The target is a DUF4440 domain-containing protein from Nocardia. The site of interest spans a helix, neighbouring strands and the loops around them.

Target sequence: MRPNLNDPTADPTTQAVAAELAGELQRALETGDADLYDNSFAADVLWGTPFGALVIGHSQINAIHRGMMQPANSPAPASRFEVVVATSPAPGLIVTQIRRQAVDPGGFSEVALYVLVEREGKWWLSAAQNTPIDESKSALKRANSDSAS

Starting sequence of the 94-residue minibinder: MKISREELEELMDIALASDDPEDMKDLLDVIQNAEGKYDLTEEEAEEAKEVLKTLIERRKNEEVYMQAWYGLGILSNEENKEEIIEFLEEVARR

Backbone model:
């Protein structure tokens, strides 16, 4: 028998933690604050880039984010972060997917899977895998675009 | 297993000659596995870093630009991370 791993009794906490993370990410991006963006990252975080590389460690990814979030360097500061799903498959463990949707046309959008681990009342990001959204190849978007022409 | 200098130079040349993110994939694989599978020397890692900086300064394709930033992060360490941050801040001021 395949088990359901999610603990539904943890759902209020699970959803609140995921929503808080999404809100922090959004505020950090809106203000160009890389330290806020990385606030939950464990010292040994695994950061999977949208392009298939892996950056290991808060120190290394924070250096990148400090540069990337400068306004002239960042292509899309205006984004909406929305929780797609959040589950607690074991005590002290949250797995959530959060969508970063660019507000402006042509901006960068992605979904990310986050793994959070609880230590002494704080939730730490242990791993993230970012996946870019290429809306130019969406079958629904292609059909709508063709019709509008 | 060590990548030959000639193979690395070819990957760097391909990345520099193209605006297509697909043409960076092999270089990024080498960078990601620099200490394990490919065993890059310190000099080779510095050469790759300079290629990534060039791609960032060109900014001809946004995906190549972002991939080059992550490549710098992979090559970063405690000795060079301040240099990398300063470089990126200088790019922002242009």
């Amino acid at each position: 028998m395949r088990p359901n791993l999610n603990d539904p009794t943890a759902d209020p906490t699970t959803q609140a933690v995921a929503a808080e993370l999404a809100g922090e990410l959004q505020r950090a991006l809106e203000t160009g604050d890389a330290d806020l963006y990385d606030n939950s990252f464990a010292a040994d975080v695994l950061w999977g880039t949208p392009f298939g590389a892996l950056v290991i460690g808060h120190s290394q990814i924070n250096a990148i984010h400090r540069g990337m979030m400068q306004p002239a360097n960042s292509p899309a500061p205006a984004s909406r972060f929305e929780v797609v799903v959040a589950t607690s498959p074991a005590p002290g463990l949250i797995v959530t997917q959060i969508r970063r949707q660019a507000v402006d046309p042509g901006g960068f959008s992605e979904v990310a899977l986050y793994v959070l681990v609880e230590r002494e009342g704080k939730w730490w990001l242990s791993a993230a895998q970012n996946t870019p959204i290429d809306e130019s190849k969406s079958a629904l978007k292609r059909a709508n675009s063709d019709s509008a022409s | 297993m060590k990548i030959s200098r000639e193979e690395l130079e070819e990957l760097m040349d391909i990345a520099l000659a193209s605006d297509d993110p697909e043409d960076m994939k092999d270089l990024l694989d080498v960078i990601q596995n620099a200490e394990g599978k490919y065993d890059l020397t310190e000099e080779e890692a510095e050469e790759a870093k300079e290629v990534l900086k060039t791609l960032i300064e060109r900014r001809k394709n946004e995906e190549v630009y972002m991939q080059a930033w992550y490549g710098l992060g992979i090559l970063s360490n405690e000795e060079n991370k301040e240099e990398i941050i300063e470089f990126l801040e200088e790019v922002a001021r242009r």

Every structure here is predicted, and every binding outcome is computed from those structures rather than measured. Each step mutates the working design, the best binder so far, and is compared with it.

Do W69E and Y70F together strengthen the binding of the binder to the target? No, predicted binding gets weaker. In the binder's helix 4, a large aromatic side chain becomes acidic and its neighbour loses a hydroxyl. Neither this variant nor the starting design can be placed reliably on the target, so contacts cannot explain the result. The starting design stays as the working design.

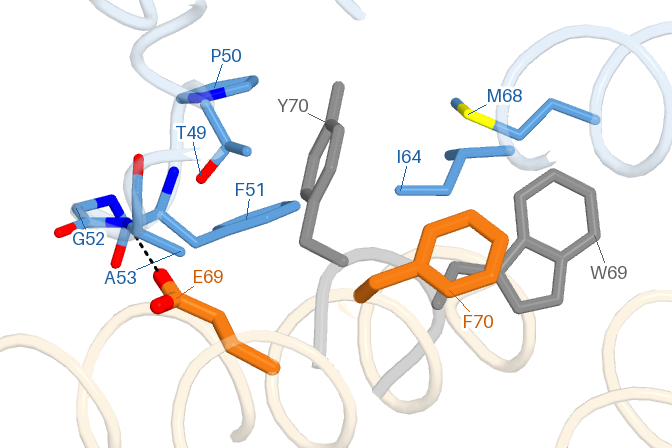
W69E and Y70F, with old side chains in gray, new ones in orange, and target residues including P50, F51, I64 and M68 in blue. In every panel, a dashed line is a polar contact in that particular model; a bond that most other predictions lack is treated as absent in the text.

What is the expected affinity change for the Q67M variant? A large increase. With glutamine at this helix 4 position, the binder's placement is uncertain. With methionine it settles, and the new side chain lies against target F51. A flexible, nonpolar thioether probably suits that aromatic ring better than an amide, which is costly to take out of water. Q67M is carried forward.

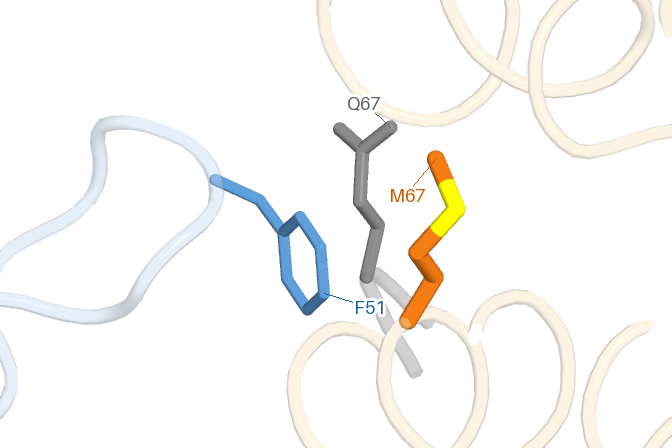
Q67M beside target F51.

How is the thermodynamic favourability of binding affected by E62K with L88I? It is predicted to go down. In helix 4, binder E62 rests on target P77, whereas the lysine only grazes G106 and G107. In helix 5, isoleucine keeps the leucine's contacts with target G67 and Q70 and adds R66. Binder Q32 also loses its hydrogen bond to the backbone of target F51. Either the charge reversal or the altered branching could be responsible, and both mutations are dropped.

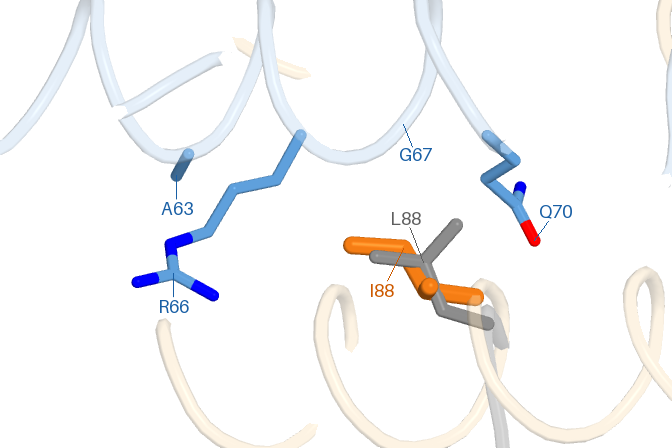
L88I with target A63, R66, G67 and Q70.

What is the binding consequence of L28H? Essentially unaltered binding, as computed. The leucine in helix 2 sits against target F51, while histidine only brushes F51 and A53. Binder Q32 moves its hydrogen bond from the backbone of target F51 to that of A53. This part of the interface seems to tolerate some rearrangement, and the working design keeps L28.

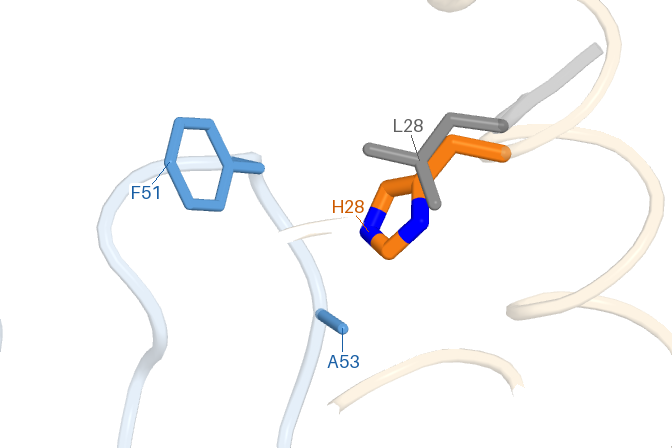
L28H near target F51 and A53.

Does N77L reduce binding to the target? No, it increases predicted binding. The asparagine in helix 4 has no lasting contact with the target, but leucine reaches Q60 on the target's helix. Even a polar residue like glutamine offers methylene groups to lean on, so the gain plausibly comes from added nonpolar packing. N77L joins the working design.

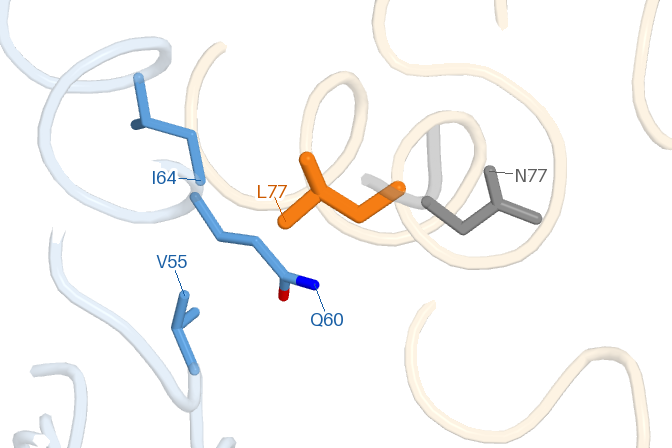
N77L with target V55, Q60 and I64.

Does the I85E variant show enhanced affinity over the working design? No, its modelled affinity is comparable. Neither isoleucine nor glutamate at this helix 5 position engages the target consistently here, which may be why such a sharp change in chemistry matters so little. The mutation is not adopted at this step.

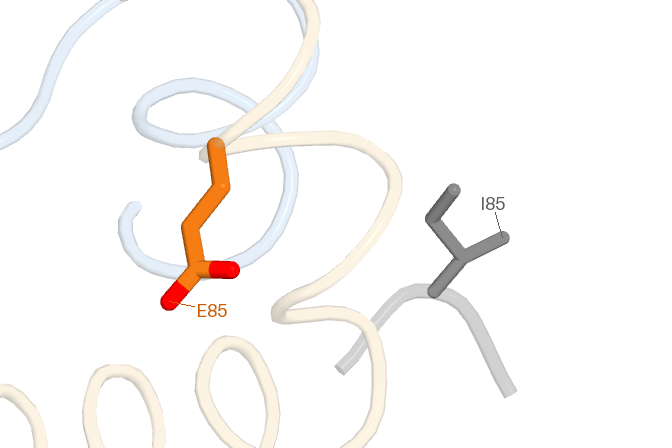
I85E, with the old binder overlaid on the new pose and no target residue close enough to draw.

Do M67V and Y70W together strengthen binding? No, predicted binding gets much weaker. Binder Y70 hydrogen-bonds to target W47 and nestles among T49, P50, F51, I64 and M68. Tryptophan keeps those neighbours and also presses on W47 and I61, but the hydrogen bond is gone. Valine, though shorter than methionine, still touches target F51.

The binder shifts, bringing its E62 against target F108 and its L77 against target I64. Meanwhile binder R59 loses its hydrogen bond to the backbone of target S74, and binder E63 leaves target F51 and F108. A bulkier ring, a branched valine or both may force this poorer fit. Neither is kept.

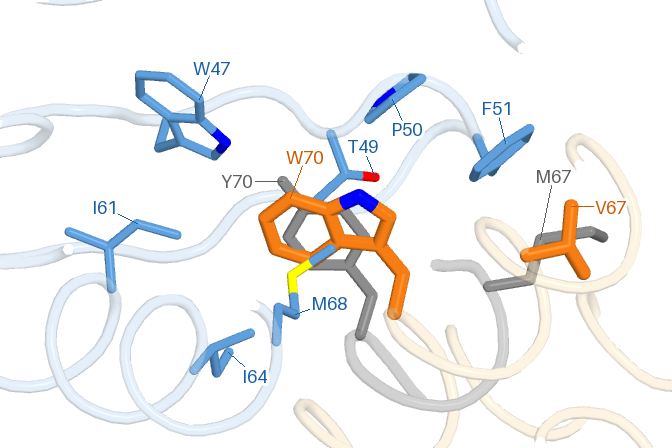
M67V and Y70W among target W47, T49, P50, F51, I61, I64 and M68.

What affinity change is expected for E63M? A decrease. Glutamate and methionine at this helix 4 position both lie against target F51 and F108, so the direct contacts do not explain it. The cost may arise elsewhere: binder R59 loses its bond to the backbone of target S74, and binder Y65 no longer rests on target M68. Aromatic neighbours evidently do not guarantee that a more hydrophobic residue helps. E63 stays.

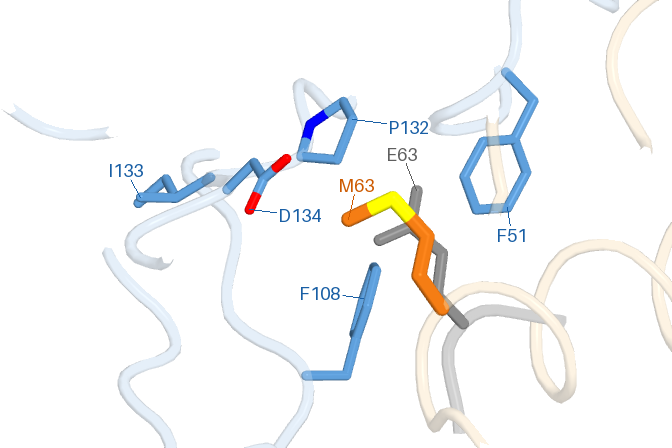
E63M with target F51, F108, P132, I133 and D134.

How is the favourability of binding affected by I14M? It is about the same in the prediction. Neither side chain at this helix 1 position stays in touch with the target, so exchanging one nonpolar residue for another presumably leaves the interface alone. The working design retains I14.

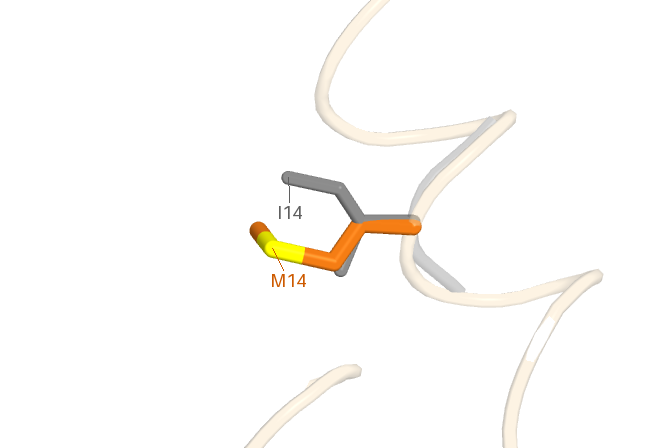
I14M, with no target residue near enough to be shown.

What does Y65M mean for binding to the target? Greatly reduced binding is predicted. The tyrosine in helix 4 lies against target M68 and hydrogen-bonds to its backbone. Methionine has neither the ring nor the hydroxyl, and finds no stable contact. The binder moves, so that its E62 bonds to the backbone of target F108 and its W69 meets target N73, but these gains apparently fall well short of compensating. Y65 is retained.

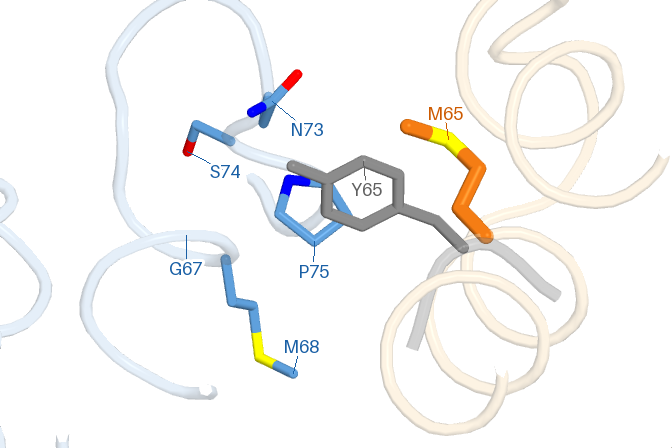
Y65M with target G67, M68, N73, S74 and P75.

Do I84Y and I85E together reduce binding? No, they increase computed binding. Neither isoleucine in helix 5 has a settled partner on the target. Now Y84 lies on target A63 and hydrogen-bonds to its backbone, while E85 forms a salt bridge with target R66. Binder L77 extends its packing to target A63 and I64, and the backbone of binder V91 gains a hydrogen bond to target N73.

Since I85E alone makes little difference, the tyrosine may help seat the helix so that the opposite charges can meet. I84Y is not tested alone, however, so the credit belongs to the pair. Both are carried forward.

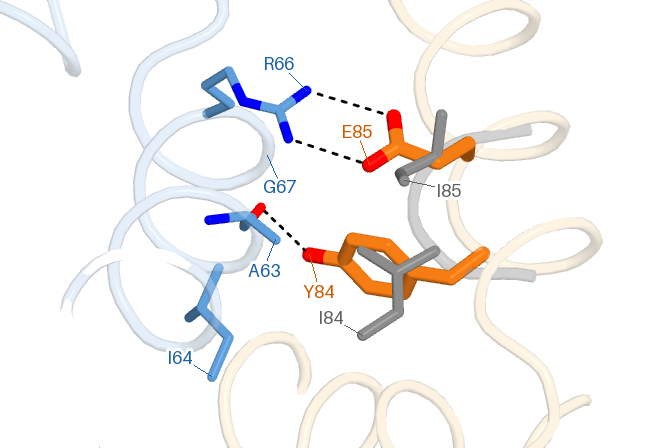
I84Y and I85E beside target A63, I64, R66 and G67.

Does the variant with R59L and A92V show enhanced affinity over the working design? No, its predicted affinity is sharply diminished. From a binder loop, R59 touches target S74 and hydrogen-bonds to its backbone, a bond no leucine side chain can make. A92 in helix 5 just skims target Q70 and N73. Neither replacement holds on to the target.

Binder Y65 also loses its bond to the backbone of target M68, and binder V91 loses its packing with target Q70 and its bond to N73. Removing the arginine is a plausible cause, but the larger residue beside V91 could matter too. Both mutations are discarded.

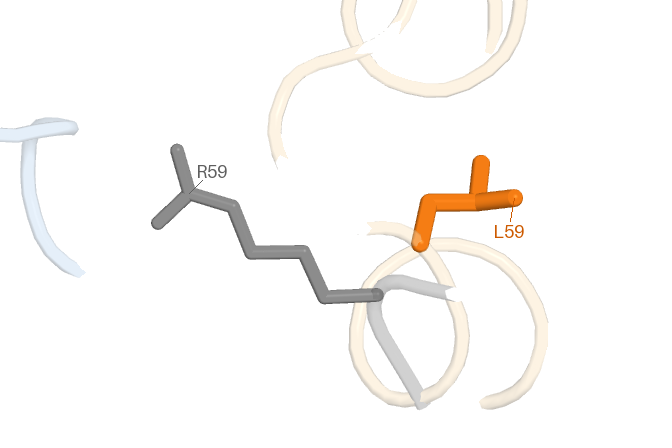
R59L, with the old binder superimposed on the new pose and no target residue within drawing range.

Do A34F and L88F together strengthen binding? No, modelled binding gets weaker. Binder position 34, in a loop, has no regular target contact with either side chain. In the current working design L88 leans on target R66, and phenylalanine fails to keep that contact. The salt bridge from binder E85 to R66 disappears, as does the packing of binder V91 on target Q70. The ring may fit poorly at position 88, though an effect of A34F cannot be excluded. Neither is adopted.

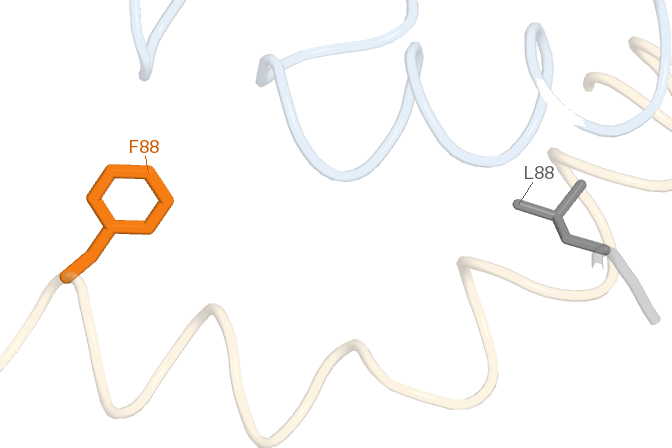
L88F, with the old binder laid over the new pose and no target residue close enough to appear.

What is the expected affinity change for L77M with Y84F? A decrease. Methionine keeps the leucine's contacts with target Q60 and I64 but gives up A63. Phenylalanine touches target A63 and I64 but lacks the hydroxyl that bonds to the A63 backbone. Binder I74 gains contact with target V55, and binder L88 moves from target R66 to A63. The new packing seems not to repay what is lost, although the mutations' effects cannot be separated. L77 and Y84 remain.

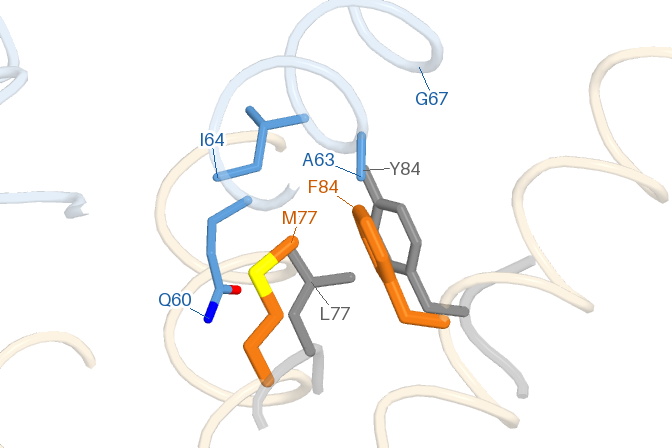
L77M and Y84F with target Q60, A63, I64 and G67.

How does L88D affect the thermodynamic favourability of binding? It is computed to go down. An acid might look like a good partner for target R66, yet the short aspartate makes no persistent contact and forfeits the leucine's packing there. Binder E85 loses its salt bridge to R66, and binder V91 its bond to target N73, while binder E62 picks up target G107. Leucine may help hold the arginine where E85 can reach it. L88 is kept.

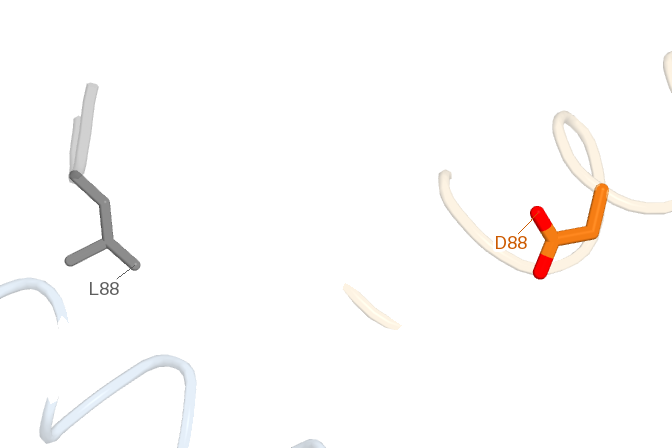
L88D, with the old binder aligned to the new pose and no target residue near enough to draw.

Do E22D and Y70R together reduce binding to the target? Yes, they greatly reduce predicted binding. E22 in helix 2 forms a salt bridge with target K137, which the shorter aspartate does not maintain. Arginine at binder position 70 still touches target T49, P50, F51 and M68, but loses I64 and the hydrogen bond to W47.

Binder Y65 and V91 also lose their hydrogen bonds to target M68 and N73 respectively, and binder M66 leaves target F51. A charge in a largely nonpolar pocket is probably costly, but its effect cannot be separated from that of the missing salt bridge. Neither mutation is kept.

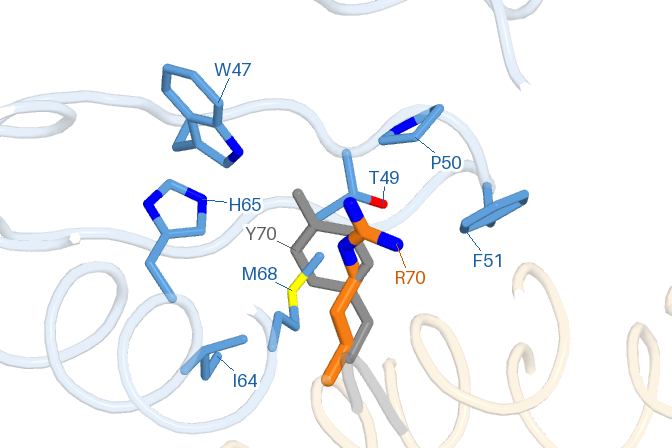
Y70R among target W47, T49, P50, F51, I64, H65 and M68.

The best design overall carries Q67M, N77L, I84Y and I85E. It is predicted to bind far better than the starting design, and its interface is modelled with confidence.

Final sequence: MKISREELEELMDIALASDDPEDMKDLLDVIQNAEGKYDLTEEEAEEAKEVLKTLIERRKNEEVYMMAWYGLGILSLEENKEEYEEFLEEVARR

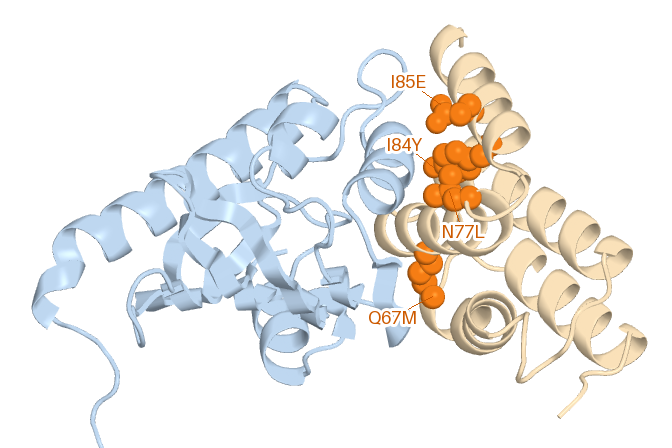
The whole final complex, with the target in pale blue, the binder in pale orange and side chains that differ from the start as orange spheres.

The predictions favor a binder that covers target F51 and the nearby helix with nonpolar and aromatic side chains, mainly from its helix 4. They prefer methionine to glutamine at binder position 67, against target F51, and leucine at 77, against target Q60, A63 and I64. Tyrosines at binder positions 65, 70 and 84 combine packing with hydrogen bonds, to the target's M68 backbone, W47 and A63 backbone respectively. Around this core, the favored design keeps E63 against target F51 and F108, pairs E85 and L88 with target R66, and uses the long side chains of R59 and E22 to reach target S74 and K137.

The predictions disfavor methionine at binder positions 63 and 65, and aspartate at 88. With less certainty, since these mutations come in pairs, they also argue against replacing Y70, removing the hydroxyl of Y84, reshaping L88, or shortening R59 or E22.